# Shaping a nanobody against arsenate reductase

The target is arsenate reductase (glutaredoxin) from Bacteroidota.

Target sequence: MAVKLYHNTRCSKSRDVCTILEKKKVKTEVIEYLKTPLTQKELKDLLKMLNMKASELVRKGEPLFKEKYQGKKLTEVQWIKALIENPILIERPIIVKDDKAIIGRPPEKVIEFLKK

Starting nanobody, numbered sequentially rather than by an antibody scheme: EVQLVESGGGLVQPGGSLRLSCAASGVDYDIDSMGWFRQAPGKGREFVATHTRGYVDDRTNYADSVKGRFTISRDNAGNSVYLQMNSLRAEDTAVYYCLFSDLDFGPDGAEYAYWGQGTQVTVSS

The predicted pose of the binder on its target:
């Protein structure tokens, strides 16, 4: 059983999910998306698996969001571009298994997700 | 609007103690990391301490120069951070900045953090 983990090593929630996966002995491909940027296709595939709009994946509490995007109305295409260009805005962690995905917040959601 | 309100700075003799407090408001998510940097006159900002909340256990980290003398803590709600400073030395004189982030921060810096305005700590006879 193998999963993909879209991971930020400086994020405690992302590290907590990583710990859960280790304790459950789940084979995991770790993707550090701040270092290896997502392509537009990869992001669109993630959004489909999450059943989310790009606007819903945006971390609105980030200083960058306040600086560049606060109060603006962007289209789905524009949000996808914004997330590709500014990956810190992408909500994390994201766990992918068998063409399904979740946001691991709170981290214990991963436990139920793995049973599916 | 995001706000950080620092307090507790002042003048103290060497060997003395101070307790710094910082409260964050205007944030619509749980704050992962809070902590302190300091800036002595004519120097760059230097990491002091961080407290990061975790699923299992919270984590703390300290600059080597303050280990054993300073203790960082958080309130139960997680929006306030405290720095207990004991056995203060002249080299601890600095402006102390509170900060918070959804990411860990440390000696390498604090990218993507919100910063307070700072509170002065002066250690002098």
């Amino acid at each position: 059983m193998a999963v993909k983990l879209y991971h930020n090593t400086r994020c405690s929630k992302s590290r907590d999910v990583c710990t859960i996966l280790e304790k459950k002995k789940v084979k995991t491909e770790v993707i550090e998306y701040l270092k290896t940027p997502l392509t537009q296709k990869e992001l669109k595939d993630l959004l489909k698996m999450l059943n989310m709009k790009a606007s819903e994946l945006v971390r609105k509490g980030e200083p960058l969001f306040k600086e560049k995007y606060q109060g603006k109305k962007l289209t789905e295409v524009q949000w996808i571009k914004a997330l590709i260009e500014n990956p810190i805005l992408i909500e994390r962690p994201i766990i992918v298994k068998d063409d399904k995905a979740i946001i691991g917040r709170p981290p214990e959601k991963v436990i139920e997700f793995l049973k599916k | 609007e995001v706000q950080l309100v620092e307090s507790g700075g002042g003048l103290v003799q060497p060997g003395g103690s101070l307790r710094l407090s910082c409260a964050a408001s205007g944030v619509d998510y749980d704050i992962d990391s809070m902590g302190w940097f300091r800036q002595a006159p004519g120097k760059g900002r230097e990491f002091v301490a961080t407290h990061t909340r975790g699923y299992v256990d919270d984590r703390t980290n300290y600059a080597d120069s303050v280990k054993g003398r300073f203790t960082i803590s958080r309130d139960n709600a997680g929006n306030s951070v405290y720095l207990q400073m004991n056995s203060l030395r002249a080299e601890d004189t600095a402006v102390y900045y509170c900060l918070f982030s959804d990411l860990d921060f440390g000696p390498d810096g604090a990218e993507y953090a919100y910063w307070g305005q700072g509170t002065q700590v002066t250690v002098s006879s």

Every structure and outcome here is a computed prediction, and none has been checked by experiment.

## The binding loops and the target's Arg10 to Ser12 stretch

Is a variant with the binder's Asp104 changed to Glu and Glu111 to Tyr worth pursuing? Neither CDR3 residue has contacts we can assign, because the starting nanobody cannot be placed reliably on the target. As far as predicted binding goes, no: it stays about the same. The variant has no dependable placement either, and the starting sequence remains the working design.

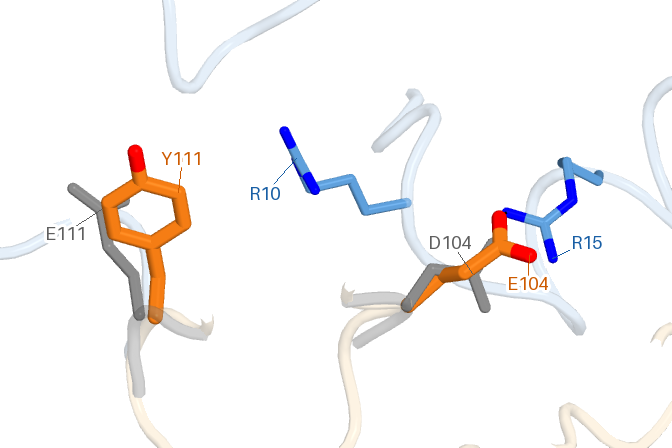
Asp104 to Glu and Glu111 to Tyr, with old side chains in gray, new ones in orange, and the target's Arg10 and Arg15 in blue. The close-ups each come from a single predicted structure, whose polar contacts are dashed; a bond that most other predictions lack is treated as absent in the text.

Does changing Asp32 to Gln in CDR1 and Tyr55 to His in CDR2, also without assignable contacts, make a stronger binder or a weaker one? A far stronger one is predicted, and it becomes the working design. The nanobody now settles into a definite position. Gln32 lies against the target's Cys11 and Ser12, hydrogen bonding to the Arg10 and Ser12 backbone and the Ser12 side chain. His55 only grazes the target's Asp16 and Glu108. That suggests Gln32 matters more, though this step cannot separate the two.

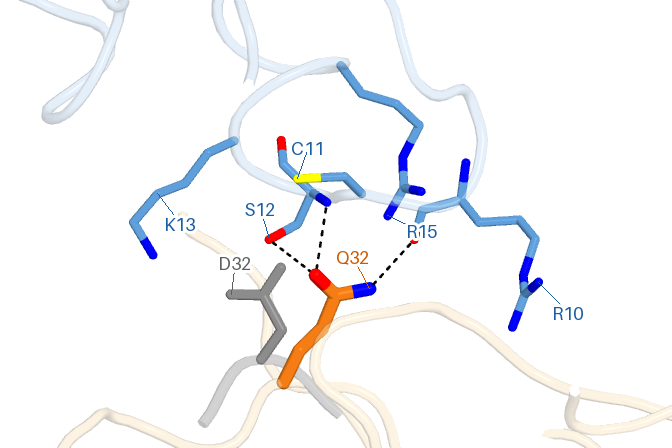
Asp32 to Gln beside the target's Arg10, Cys11 and Ser12.

## CDR3 and the target's arginines

What should we expect from Asp102 to Asn with Ala113 to Ile? Asp102 forms salt bridges with the target's Arg59, Arg92 and Arg105, while Ala113 just brushes its Pro63. Binding is probably greatly diminished. The variant has no reliable placement and is dropped. Removing a negative charge from a cluster of arginines is a plausible cause, though the bulkier isoleucine may contribute.

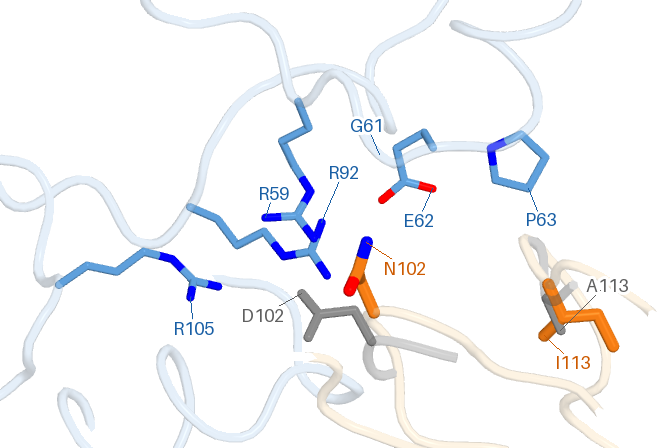
Asp102 to Asn and Ala113 to Ile, with the target's Arg59, Pro63, Arg92 and Arg105.

Is the interaction likely to be reinforced by Asp104 to Val and Tyr114 to Gly? Asp104 pairs with the target's Arg15 and rests on its Arg10, which it also holds through backbone hydrogen bonds. Tyr114 hydrogen bonds to the target's Gly61 backbone and leans on Pro63. No, it is likely to be badly undermined, and the working design stays. No convincing complex emerges, perhaps because valine cannot form a salt bridge and glycine offers nothing in place of the ring.

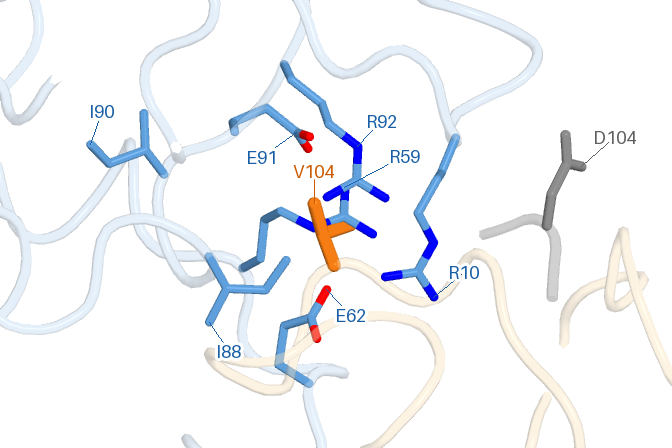
Asp104 to Val, overlaid on the working design's pose, with the target's Arg10, Arg59, Ile88 and Arg92.

Suppose Glu111 to Val and Tyr112 to Phe are introduced, where the Glu111 backbone hydrogen bonds to the target's Arg10 and Tyr112 sits against its Ile88. What happens to binding? It is predicted to weaken, so neither is kept. Phe112 still meets Ile88, but Val111 hardly reaches Arg10. The binder's Asp104 also loses a hydrogen bond to Arg10, and its Asp102 gives up the target's Arg105 and sits near the negative Glu62. The cost may come from a small rearrangement across the loop.

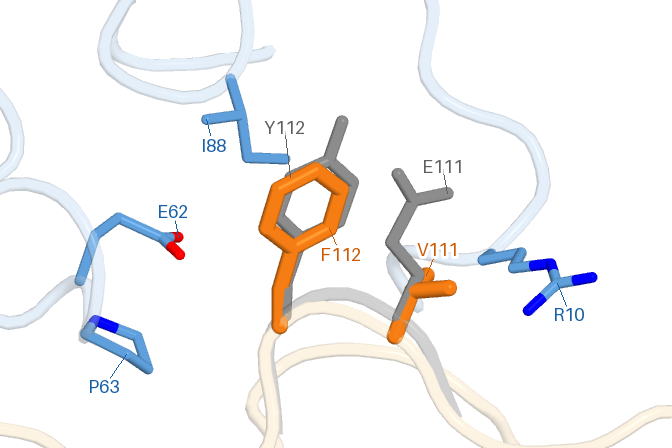
Glu111 to Val and Tyr112 to Phe near the target's Arg10, Glu62, Pro63 and Ile88.

How do Leu103 to Ile and Asp104 to Asn alter recognition? Leu103 nestles against the target's Arg10, Cys11 and Arg92, while Asp104 holds Arg10 and Arg15. Predicted recognition worsens sharply, and the pair is discarded. The changes look conservative, yet the nanobody can no longer be placed with confidence. Asparagine lacks the charge and isoleucine branches closer to the backbone, so either could be responsible.

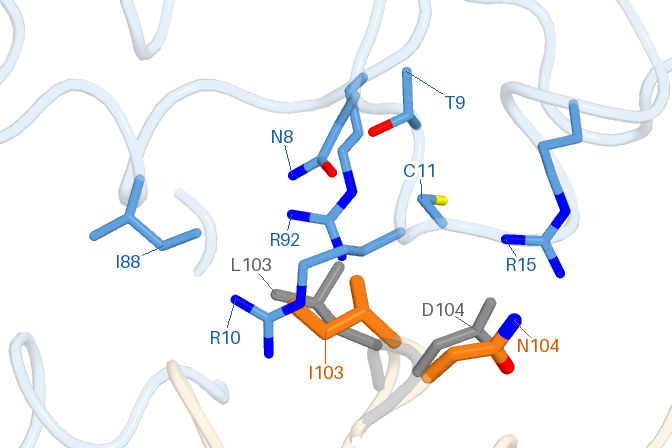
Leu103 to Ile and Asp104 to Asn, overlaid on the working design's pose, with the target's Arg10, Cys11, Arg15 and Arg92.

Is Leu103 to Gln alone worth pursuing, given that same packing against Arg10, Cys11 and Arg92? Yes, it is predicted to bind better, and it joins the working design. Gln103 hydrogen bonds to the target's Asn8 and lies against Arg10 and Ile88. Elsewhere, the binder's Tyr29 gains a hydrogen bond to the target's Gly61 backbone, and His55 settles against the target's Glu108. A side chain that both packs and hydrogen bonds seems to suit this spot, even though Asp102 loses its bridges to Arg92 and Arg105 and Asp104 loses a hydrogen bond to Arg10.

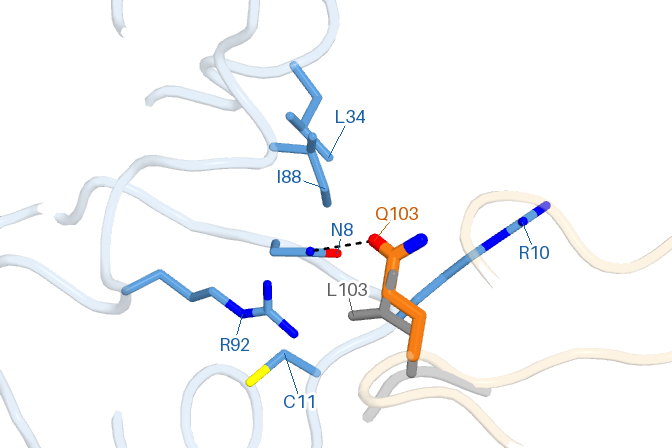
Leu103 to Gln among the target's Asn8, Arg10, Cys11, Ile88 and Arg92.

## CDR1 and CDR3 around Arg10 and Ser12

Gln32 packs and hydrogen bonds along the target's Arg10 to Ser12. Does Gln32 to Gly give a stronger binder or a weaker one? A much weaker one, by prediction, so glutamine stays. Glycine makes no lasting contact, and Tyr29 loses its bond to Gly61. New salt bridges from the binder's Asp28 and Asp30 to the target's Lys66 and Lys13 apparently cannot replace what the glutamine provides.

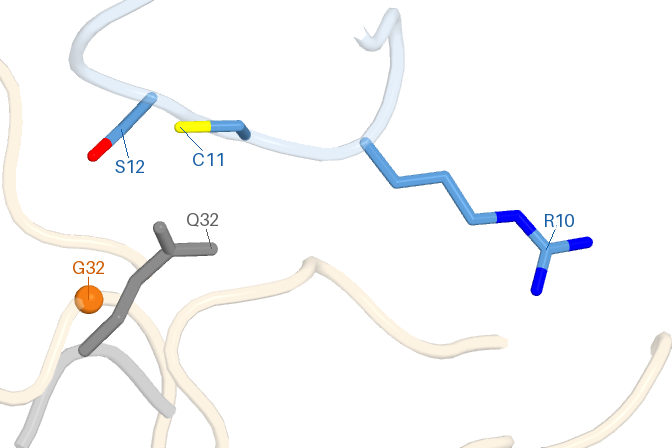
Gln32 to Gly beside the target's Arg10, Cys11 and Ser12.

What is the expected outcome of Gln32 to Ile, at that same site, together with Tyr112 to Phe, where the ring touches the target's Ile88? Probably a large loss of binding, and both are left behind. There is no trustworthy complex to inspect. Isoleucine's side chain cannot hydrogen bond, which is a reasonable explanation, but Phe112 may share the blame.

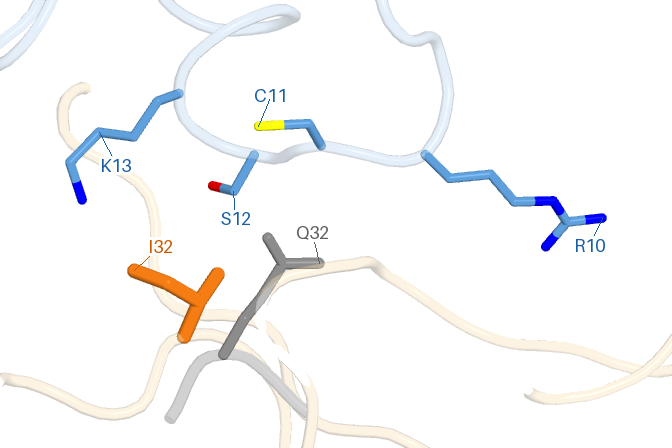
Gln32 to Ile with the target's Arg10, Cys11, Ser12 and Lys13.

Is the interaction likely to be reinforced by Gln32 to Asp, which returns the starting residue to the site along Arg10 to Ser12? No, it is predicted to suffer greatly, and Gln32 is retained. Aspartate hydrogen bonds to the target's Ser12 but misses the backbone, probably because it is shorter and lacks an amide donor. Tyr29 loses its Gly61 bond and Gln103 leaves Ile88. Asp102 regains its bridges to Arg92 and Arg105, which is not enough to compensate.

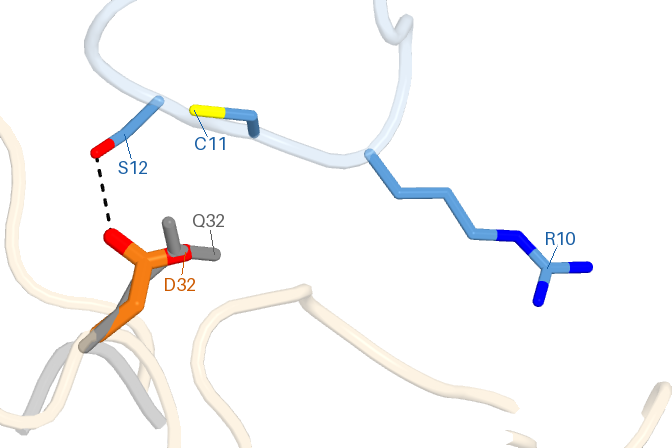
Gln32 to Asp next to the target's Arg10, Cys11 and Ser12.

Suppose the binder takes Asp104 to Gln and Tyr114 to Thr. What happens when the residue holding the target's Arg10 and Arg15 changes along with the one holding Gly61 and Pro63? Binding is expected to fall steeply, so the working design is unchanged. The variant finds no reliable position. Glutamine is uncharged and threonine has far less reach than tyrosine, so both sets of contacts may fail.

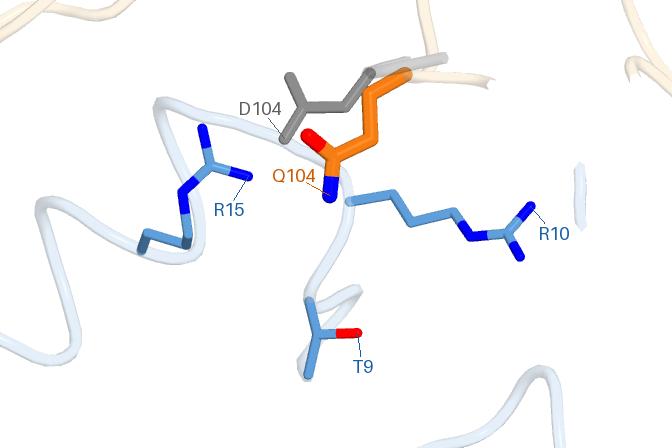
Asp104 to Gln with the target's Thr9, Arg10 and Arg15.

## CDR2 and the helix carrying Asp16

How do Gly54 to Ser and His55 to Tyr alter recognition? Gly54 only skims the target's Ser12, while His55 lies against its Asp16 and Glu108 and hydrogen bonds to the latter. Modelled recognition improves, and both mutations are carried forward. Ser54 rests on Ser12 and hydrogen bonds to Asp16. Tyr55, the starting residue restored, contacts the target's Lys13, Asp16, Pro106 and Pro107, and its backbone bonds to Asp16. The binder's Val56 now meets Asp16 too, and its Glu111 forms a salt bridge with Arg10. A closer fit of CDR2 against the helix likely explains the gain.

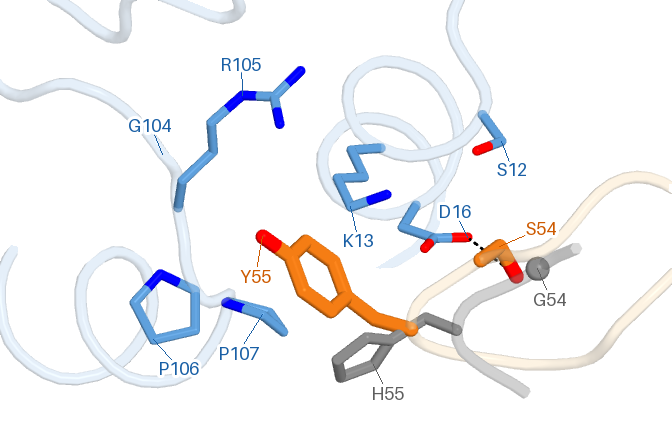
Gly54 to Ser and His55 to Tyr with the target's Ser12, Lys13, Asp16, Pro106 and Pro107.

Is it worth pursuing Ser54 to Asp with Tyr55 to Thr, replacing the serine bonded to Asp16 and the ring against Lys13 and the prolines? No, predicted binding is worse, and the pair is set aside. Asp54 gains a salt bridge to the target's Arg15 but sits near the like-charged Asp16. Thr55 hydrogen bonds to Asp16 without the ring's wider packing, and the binder's Tyr29, Arg53 and Val56 lose contacts. Repulsion and lost packing could both contribute.

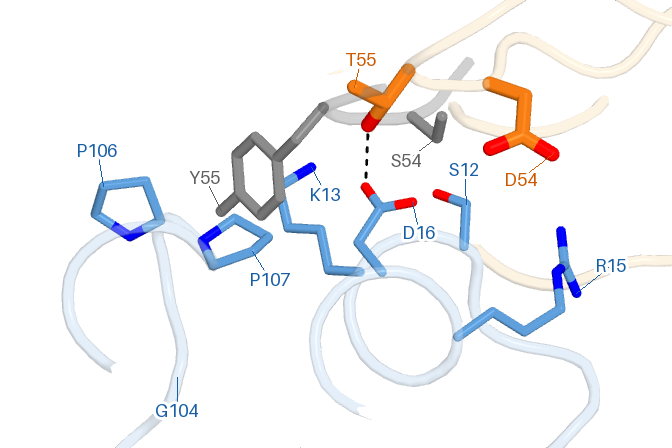
Ser54 to Asp and Tyr55 to Thr near the target's Ser12, Lys13, Arg15 and Asp16.

Which describes Ser54 to Gly with Gln103 to Glu, a stronger binder or a weaker one? Ser54 engages the target's Ser12 and Asp16, and Gln103 its Asn8, Arg10 and Ile88. The prediction is a weaker one, so neither is adopted. Glu103 keeps the glutamine's contacts, whereas Gly54 makes only glancing ones and Tyr55 shifts from Lys13 and Pro106 toward the target's Glu108. This points to the missing serine, although a cost from the new charge cannot be excluded.

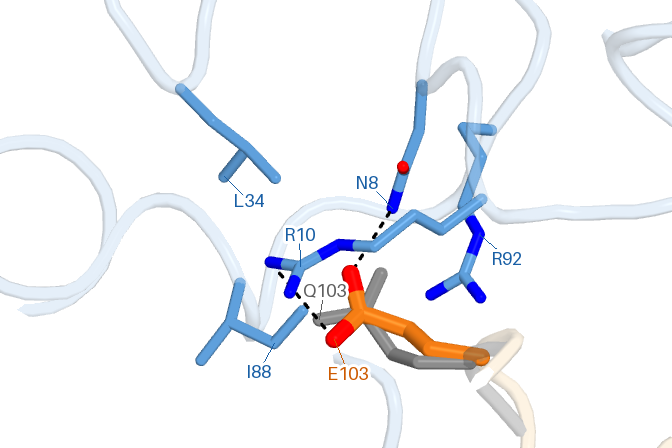
Gln103 to Glu among the target's Asn8, Arg10, Ile88 and Arg92.

What should we expect from Tyr55 to Phe, which takes just the hydroxyl off the ring touching the target's Lys13, Asp16, Pro106 and Pro107? Binding is predicted to diminish, and tyrosine stays. Phe55 keeps only the Asp16 contacts, and Ser54 stops packing against Ser12. The hydroxyl may help seat the ring, but it shows no hydrogen bond to the target that would explain how.

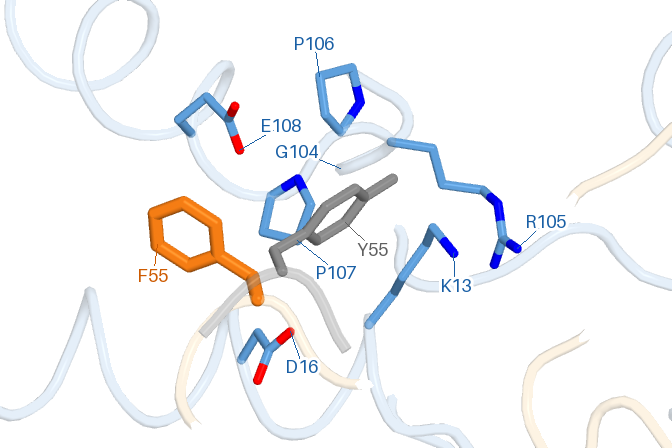
Tyr55 to Phe with the target's Lys13, Asp16, Pro106 and Pro107.

## CDR2 and CDR3 along the target's helices

Is the interaction likely to be reinforced by Val56 to Leu and Tyr112 to Glu? Val56 touches the target's Asp16, and Tyr112 its Ile88. Yes, it is predicted to be reinforced, and both enter the working design. Leu56 keeps Asp16, adds a backbone hydrogen bond to it and reaches the target's Thr19. Glu112 lies against Pro63 and Ile88 and hydrogen bonds to the target's Leu64 backbone. Together these gains seem to outweigh Glu112's closeness to the target's Glu62 and the loss of Gln32's bond to the Ser12 side chain.

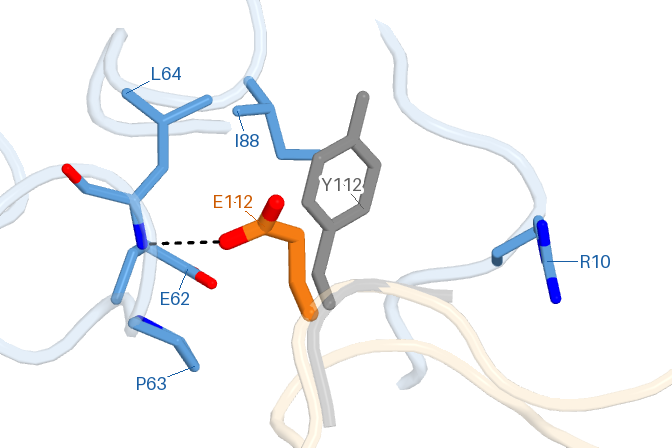
Tyr112 to Glu beside the target's Glu62, Pro63, Leu64 and Ile88.

Suppose Asp104 to Glu is introduced alone, lengthening the acid that holds the target's Arg10 and Arg15. What happens to binding? It is predicted to weaken greatly, so aspartate remains. Glu104 keeps the same interactions, and Gln32 even regains its bond to the Ser12 side chain, so the contacts do not explain the drop. Strain from fitting a longer side chain is one possibility.

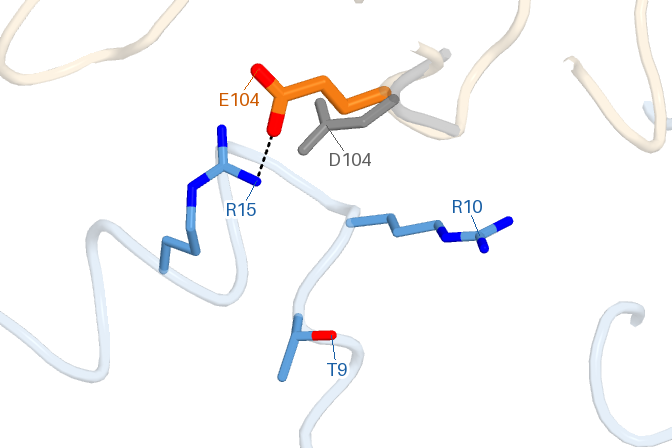
Asp104 to Glu with the target's Thr9, Arg10 and Arg15.

## The whole interface

The best design carries Asp32 to Gln, Gly54 to Ser, Val56 to Leu, Leu103 to Gln and Tyr112 to Glu. It has a confidently modelled interface and is predicted to bind far better than the start.

Its sequence: EVQLVESGGGLVQPGGSLRLSCAASGVDYDIQSMGWFRQAPGKGREFVATHTRSYLDDRTNYADSVKGRFTISRDNAGNSVYLQMNSLRAEDTAVYYCLFSDQDFGPDGAEEAYWGQGTQVTVSS

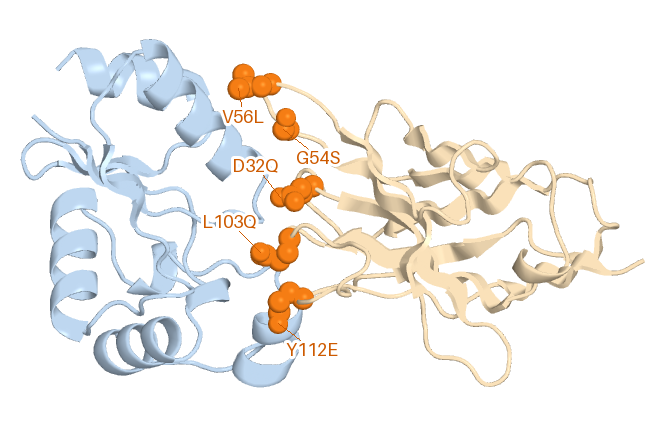
The final complex, with the target in pale blue, the binder in pale orange and side chains that differ from the start as orange spheres.

The predictions favor a binder that grips the target's Arg10 to Asp16 stretch with all three loops. Position 32 wants glutamine, whose amide reaches the target backbone. Position 104 wants aspartate facing the target's Arg15, where even glutamate is a poor substitute. Glutamine beats leucine at 103, beside the target's Asn8, and tyrosine beats phenylalanine at 55, against its Lys13 and prolines.

Other preferences rest on paired mutations and are less certain: serine at 54 and leucine at 56 around the target's Asp16, aspartate at 102 facing its Arg59, and glutamate at 112 and tyrosine at 114 around its Pro63.

The predictions argue against shortening Gln32 or making it hydrophobic, neutralizing Asp102 or Asp104, shrinking either Tyr55 or Tyr114, and putting an acid at 54. Despite this surface's many arginines, extra salt bridges do not reliably help, and the predictions favor side chains with the right length and hydrogen bonding groups for each spot.